Scientist: The target is a nucleotidyltransferase domain-containing protein from an Omnitrophica bacterium.

Target sequence: MVKTKPQLRAIVKRLVAQLEEKSIFVQKLILFGSYVTGKAEEYSDMDIAVISDSFRGKGILKRQELLGEALYSLGEPIEALGYTVSEYRNIKPASFLSEIISSGKVIYSKN

Starting nanobody, numbered sequentially along the chain: QVQLVESGGGLVQPGRSLRLSCAASGYPRRPLLMAWYRQAPGKQRELVASIYRDGITEYADSVKGRFTISRDNGKNTVYLQMNSLKPEDTAVYYCNVIGRPYWGQGTQVTVSS

Predicted complex (target, then binder):
Amino acid sequence: MVKTKPQLRAIVKRLVAQLEEKSIFVQKLILFGSYVTGKAEEYSDMDIAVISDSFRGKGILKRQELLGEALYSLGEPIEALGYTVSEYRNIKPASFLSEIISSGKVIYSKN
Amino acid sequence: QVQLVESGGGLVQPGRSLRLSCAASGYPRRPLLMAWYRQAPGKQRELVASIYRDGITEYADSVKGRFTISRDNGKNTVYLQMNSLKPEDTAVYYCNVIGRPYWGQGTQVTVSS
């Protein structure tokens, strides 16, 4: 079943809390993919980009390991990618992050 | 259960080509990101190429222009076409679904004159 706005808000709160338990301090969460385009089906994953300076100095494998630990505890069908604030601010043209930013929806922002 | 099966490795002369395949099973959903990694003796495992669900690809600088990653629509299968192989490409190659801690046995690629 596709998540409602209250359900999404609750999931975001829990996700931020789980990431903080792993010392990942979130600057932004960006929802993208089928949930944003309106093509979500039953059992569709929520695709989320996590913007955090806690990923600074960490390669893709380490970022995914940390995200996987947090997501496992959450129990929701979420796939996540991690980016630094610098990567978010200095978007490479034609990158996947540029597509996420152009078509995605910010669902959490610190401050 | 999650399983990853890499295949297509072998012993080849420099300048030759190989095509690696990876079948991923036990995933209930199409993965957002699949990747190839390699690990040479005495070195850390390194990312070689990645492919997103939408088909966007990224490559390590050391393989750009020589390697091509692709994926099969409707299956959790990823491929790595390796052209113009060099001795420094010698490694065990692994595929992975990003965000999952599962690794297969890998497939050995040896490039030797």

Colleague: All the structures and binding effects here are predicted by a model, so none should be taken as an experimental result.

Scientist: The first mutant combines leucine 32 to lysine, tyrosine 52 to methionine and isoleucine 98 to asparagine. What do those residues touch, and what's the likely effect?

Colleague: Leu32, in CDR1, rests against the target's Phe32, Glu79, Leu81 and Phe96, with a backbone hydrogen bond to Glu79. Tyr52, in CDR2, shares Leu81 and Phe96, and Ile98, in CDR3, meets the target's Gln64. Likely a large loss in binding, with no reliable pose to inspect. Burying lysine's charge among oily side chains could be costly, though any of the mutations might contribute.

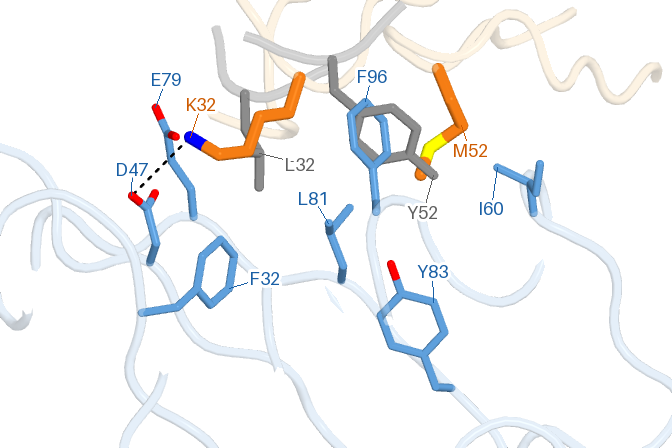
Leucine 32 to lysine and tyrosine 52 to methionine near the target's Phe32, Leu81 and Phe96, with old side chains gray, new ones orange and target residues blue. The close-ups each come from a single predicted structure, whose polar contacts are dashed; the text follows the consensus of the predictions, so the two can differ.

Scientist: Label this one as gain, loss or neutral: leucine 32 to histidine, tyrosine 52 to leucine and arginine 100 to asparagine.

Colleague: Leu32 and Tyr52 cover the patch around the target's Leu81 and Phe96, while Arg100, in CDR3, only grazes its Glu79. A large predicted loss, and the binding mode is uncertain. Changing both residues over that hydrophobic patch may spoil the fit, but I can't divide the blame.

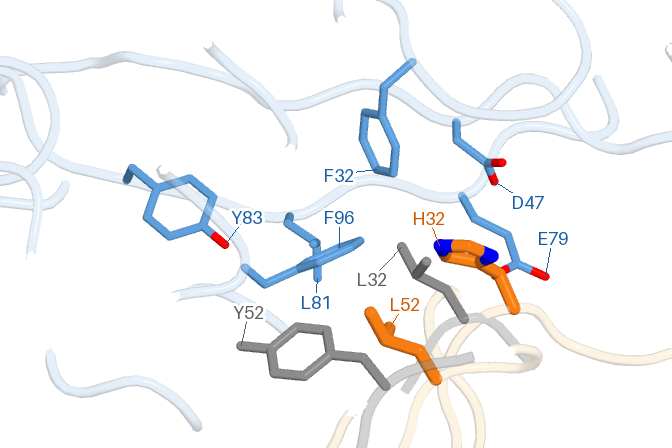
Leucine 32 to histidine and tyrosine 52 to leucine beside the target's Phe32, Leu81 and Phe96.

Scientist: Would isoleucine 98 to asparagine alone, at the contact with the target's Gln64, be expected to raise or lower binding?

Colleague: Neither; it would likely leave binding about the same. Asn98 makes a backbone hydrogen bond to Gln64 and also bonds to the target's Glu79, perhaps offsetting the lost packing. That points to the other two mutations in the first mutant's loss. The starting design remains the running best.

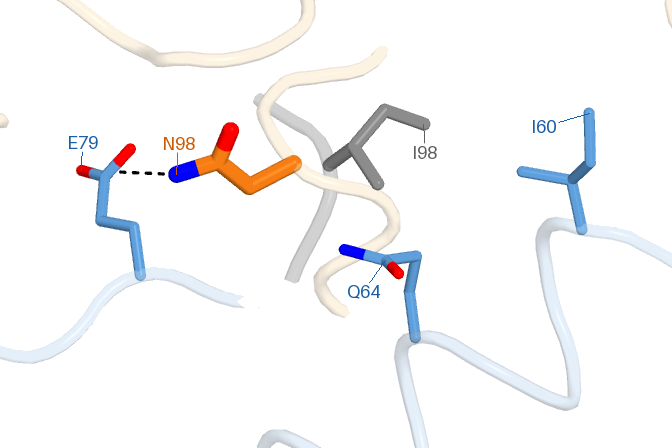
Isoleucine 98 to asparagine with the target's Ile60, Gln64 and Glu79.

Scientist: What's the verdict on proline 31 to tyrosine, tyrosine 52 to tryptophan and isoleucine 98 to leucine?

Colleague: Pro31, in CDR1, just brushes the target's Glu79, Tyr52 lies on its Leu81 and Phe96, and Ile98 on its Gln64. Unfavourable, with weaker predicted binding. Larger rings might crowd the interface, and losing proline might loosen the loop, but there's no dependable pose to check either idea against.

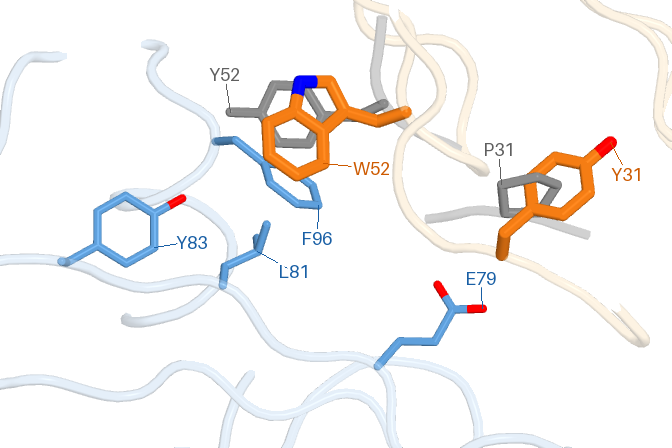
Tyrosine 52 to tryptophan and proline 31 to tyrosine near the target's Glu79, Leu81 and Phe96.

Scientist: Leu32 has both side-chain packing and that backbone bond to the target's Glu79. Does leucine 32 to proline leave binding unchanged?

Colleague: No, predicted binding drops sharply, and the nanobody has no convincing placement. Proline lacks a backbone NH, restricts the loop's shape and reaches less far than leucine. Any of those could matter, and this single mutation shows that the position is sensitive.

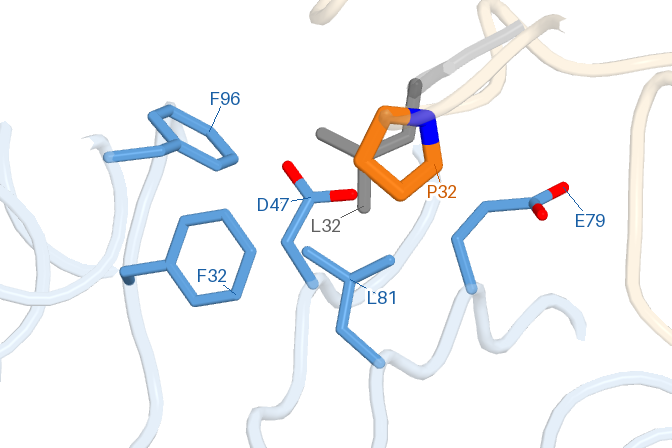
Leucine 32 to proline among the target's Phe32, Glu79, Leu81 and Phe96.

Scientist: Are arginine 29 to methionine, proline 31 to alanine and tyrosine 52 to tryptophan together a neutral change?

Colleague: Arg29, in CDR1, forms a salt bridge with the target's Asp45. Pro31 skims its Glu79, and Tyr52 contacts its Leu81 and Phe96. No, they're predicted to be strongly detrimental, leaving no trustworthy pose. Both mutants that replace Pro31 and introduce Trp52 fare poorly, although neither separates those mutations.

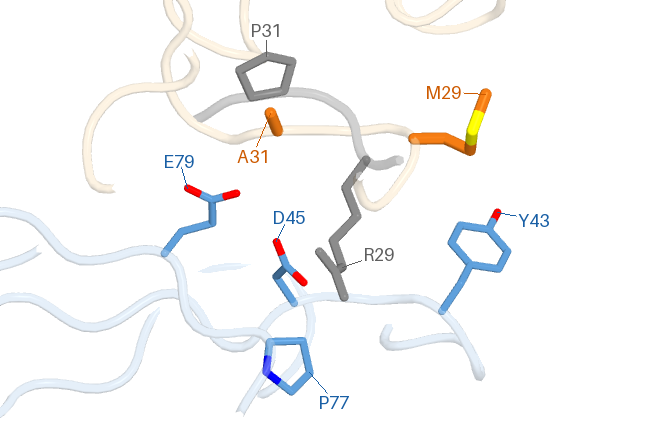
Arginine 29 to methionine and proline 31 to alanine near the target's Asp45 and Glu79.

Scientist: What's the likely effect of arginine 29 to asparagine, leucine 32 to isoleucine and arginine 53 to asparagine?

Colleague: Arg29 pairs with the target's Asp45, Leu32 sits on the hydrophobic patch, and Arg53, in CDR2, makes salt bridges with the target's Asp47 and Glu79. Likely a large loss in binding, with the pose unresolved. Removing both positive charges beside an acidic surface is a plausible cause, but isoleucine's branching near the backbone could also fit badly.

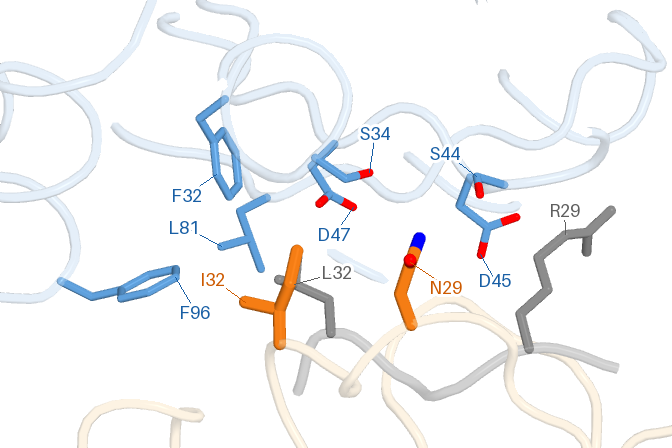
Leucine 32 to isoleucine and arginine 29 to asparagine near the target's Phe32, Asp45 and Asp47.

Scientist: How would you label arginine 29 to glutamine alone, given that salt bridge to the target's Asp45?

Colleague: Roughly neutral in the predictions, so the starting design stays. Gln29 keeps no lasting contact with the target, which suggests the bridge is dispensable. An exposed ion pair often adds little, because water serves both charges well when they're apart.

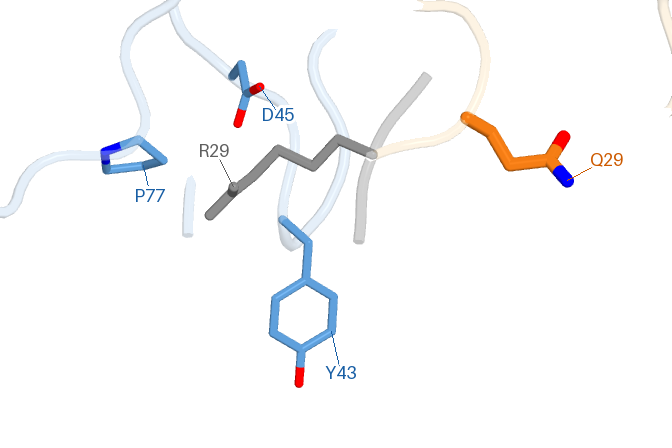
Arginine 29 to glutamine with the target's Tyr43, Asp45 and Pro77.

Scientist: Asp54, in CDR2, leans on the target's Phe96. Would aspartate 54 to asparagine be expected to raise or lower binding?

Colleague: Raise it, most likely, and this becomes the running best. Asn54 still leans on Phe96, so the contacts don't explain the gain. My inference is that a neutral amide of similar size is more comfortable than a negative charge beside that ring and the target's nearby Glu99.

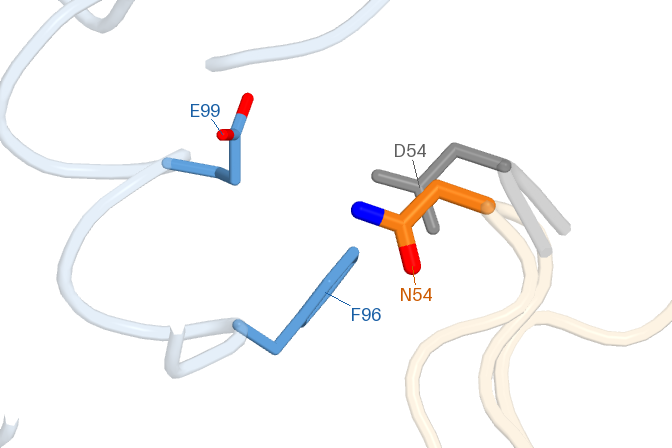
Aspartate 54 to asparagine beside the target's Phe96 and Glu99.

Scientist: From there, what's the verdict on tyrosine 27 to glutamine, asparagine 54 to aspartate and isoleucine 56 to valine?

Colleague: Tyr27, in CDR1, has no persistent contact. Asn54 rests on the target's Phe96, and Ile56, in CDR2, on its Ser95 and Phe96. Unfavourable, with weaker binding expected. Asp54 now only grazes Phe96, Val56 loses contact and Gln27 brushes the target's Tyr43. New contacts elsewhere, including a hydrogen bond from the binder's Asn96 to the target's Gln64, evidently don't compensate. Restoring the negative charge probably contributes, though it isn't isolated here.

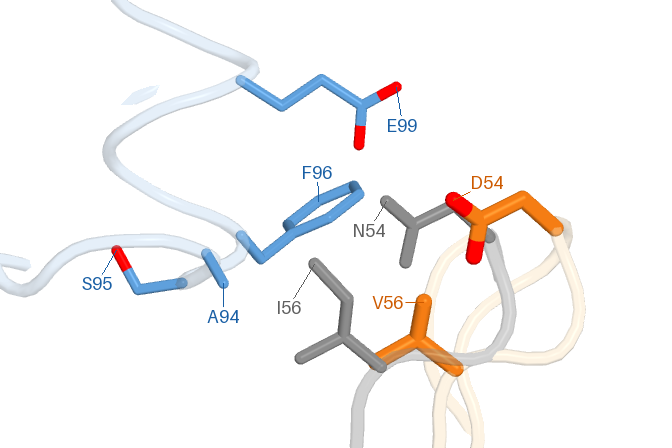
Isoleucine 56 to valine and asparagine 54 to aspartate near the target's Ser95, Phe96 and Glu99.

Scientist: Back on the Asn54 design, Ile56 lies against the target's Ser95 and Phe96. Does isoleucine 56 to serine leave binding unchanged?

Colleague: No, predicted binding goes up, and Ser56 joins Asn54 in the running best. Serine touches the target's Ala94, Ser95 and Phe96 only lightly, so added packing isn't the explanation. A small polar residue may simply suit the edge of this target loop better.

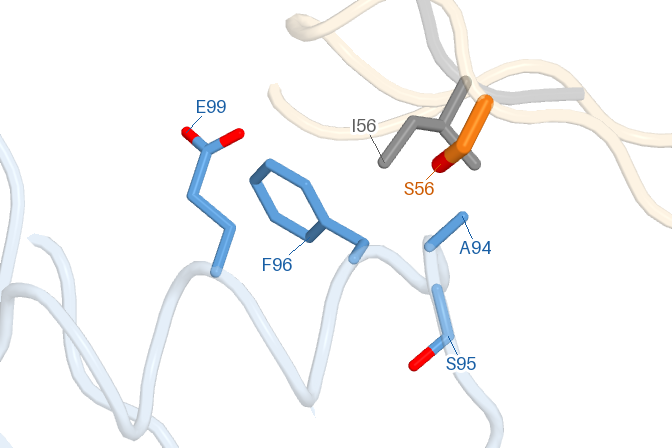
Isoleucine 56 to serine beside the target's Ala94, Ser95 and Phe96.

Scientist: Is it a neutral change to add leucine 32 to tryptophan, leucine 33 to phenylalanine and isoleucine 98 to asparagine?

Colleague: Leu32 contacts the target's Phe32, Glu79, Leu81 and Phe96. Its CDR1 neighbour Leu33 meets the target's Ile60, and Ile98 meets Gln64. No, it's predicted to be beneficial, and all three are carried forward. Trp32 gives up the target's Phe32 but reaches Ile60 and Gln64, keeps Leu81 and Phe96, and hydrogen-bonds to Glu79. Phe33 stays on Ile60, while Asn98 lightly touches Gln64 and Glu79. The binder's Leu47 loses Ile60 and its Tyr52 loses Leu81. The broad indole ring may tie the target's helix to its strand, but this mutant alone can't assign credit.

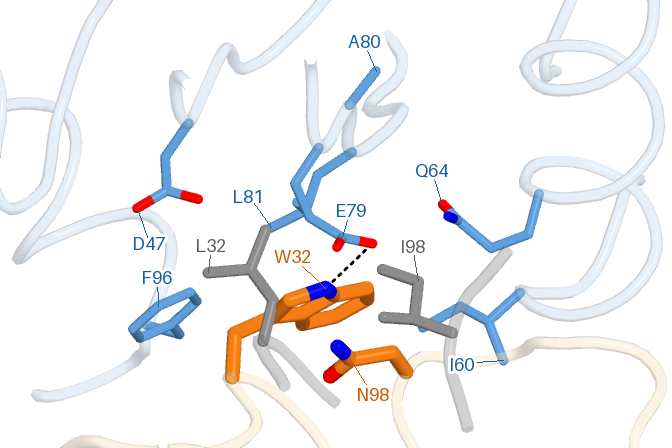
Leucine 32 to tryptophan and isoleucine 98 to asparagine with the target's Ile60, Gln64, Glu79, Leu81 and Phe96.

Scientist: What's the likely effect of tryptophan 32 to leucine, asparagine 54 to arginine and asparagine 98 to phenylalanine?

Colleague: Trp32 has the contacts just described, and Asn98 is barely engaged. Asn54 now touches the target's Phe96 and hydrogen-bonds to its Glu99. Likely a large loss in binding, with no well-defined pose. Arginine might seem a good partner for Glu99, but its effect can't be separated from losing the indole or adding bulk at position 98.

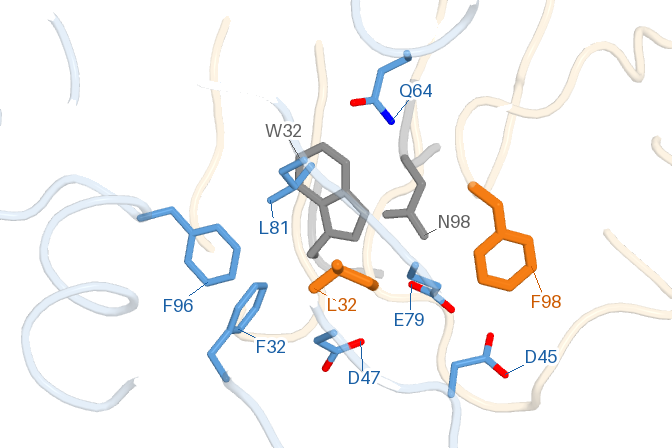
Tryptophan 32 to leucine and asparagine 98 to phenylalanine near the target's Gln64, Glu79 and Leu81.

Scientist: In the running best, Trp32 stretches from the target's Ile60 and Gln64 to its Leu81 and Phe96. Gain, loss or neutral for tryptophan 32 to methionine?

Colleague: A large predicted loss. Met32 contacts the target's Phe32, Asp47, Glu79, Leu81 and Phe96, but loses Ile60, Gln64 and the hydrogen bond to Glu79. The binder's Tyr27 now bonds to Glu79, Phe33 reaches Leu81, and Asn98 makes a backbone bond to Gln64. Even so, a flexible hydrophobic chain seems a poor substitute for a broad, rigid ring.

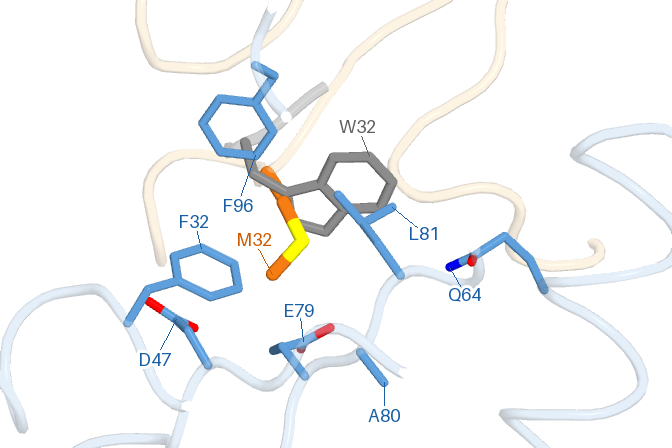
Tryptophan 32 to methionine among the target's Phe32, Asp47, Glu79, Leu81 and Phe96.

Scientist: At that same site, would tryptophan 32 to leucine alone be expected to raise or lower binding relative to the running best?

Colleague: Lower it, most likely, and by a lot. Leu32 contacts the target's Phe32, Asp47, Glu79, Ala80 and Leu81, losing Ile60, Gln64, Phe96 and the hydrogen bond. Tyr27 and Asn98 gain the same bonds as with methionine, and Tyr52 regains Leu81, without making up the difference. This isolates tryptophan's importance alongside Phe33 and Asn98, probably through its reach and its bond to Glu79.

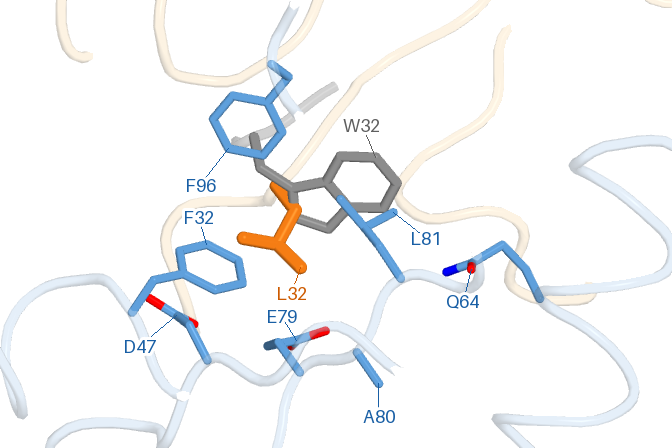
Tryptophan 32 to leucine near the target's Phe32, Asp47, Glu79, Ala80 and Leu81.

Scientist: Trp32 hydrogen-bonds to the target's acidic Glu79 amid all that packing. What's the verdict on tryptophan 32 to arginine?

Colleague: Unfavourable, with much weaker predicted binding and no credible pose. Arginine could in principle pair with Glu79, but the site also includes Ile60, Leu81 and Phe96. I infer that it calls for a broad nonpolar surface more than a complementary charge.

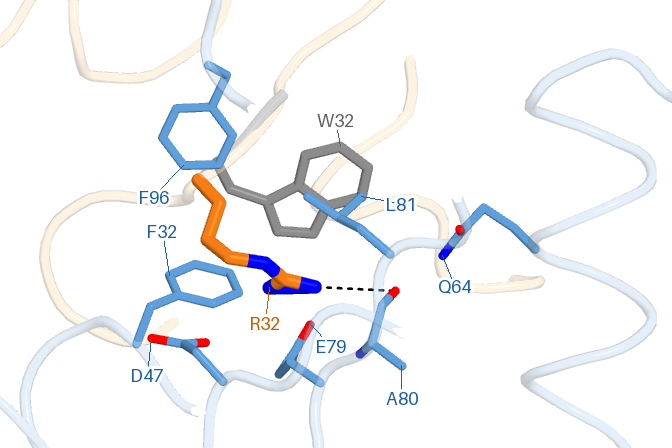
Tryptophan 32 to arginine with the target's Asp47, Glu79, Leu81 and Phe96.

Scientist: Which design comes out best overall?

Colleague: The one carrying Trp32, Phe33, Asn54, Ser56 and Asn98. It is predicted to bind far better than the start, with moderate confidence in the modelled interface.

Its sequence is: QVQLVESGGGLVQPGRSLRLSCAASGYPRRPWFMAWYRQAPGKQRELVASIYRNGSTEYADSVKGRFTISRDNGKNTVYLQMNSLKPEDTAVYYCNVNGRPYWGQGTQVTVSS

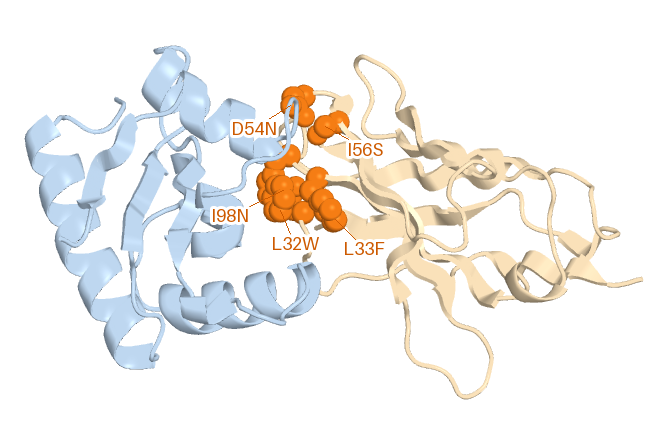
The final complex, with the target pale blue, the binder pale orange and side chains that differ from the start shown as orange spheres.

Scientist: So what does this target want from a binder?

Colleague: Above all, the predictions favor tryptophan at binder position 32, spanning the target's Ile60, Gln64, Leu81 and Phe96 and hydrogen-bonding to Glu79. Around it, Phe33 covers the target's Ile60, framework residues Tyr37 and Trp103 cover its Leu61, Tyr52 meets its Phe96, and Arg53 pairs with its Asp47. None of those supporting residues is changed alone, so their individual worth is uncertain.

Beside the target's Ser95, Phe96 and Glu99, the predictions favor a neutral amide at position 54 and a small polar serine at 56. Positions 29 and 98 look more forgiving, tolerating glutamine and asparagine respectively in the starting design. They argue against a negative charge at 54, and against proline, a positive charge or a smaller hydrophobic side chain at 32.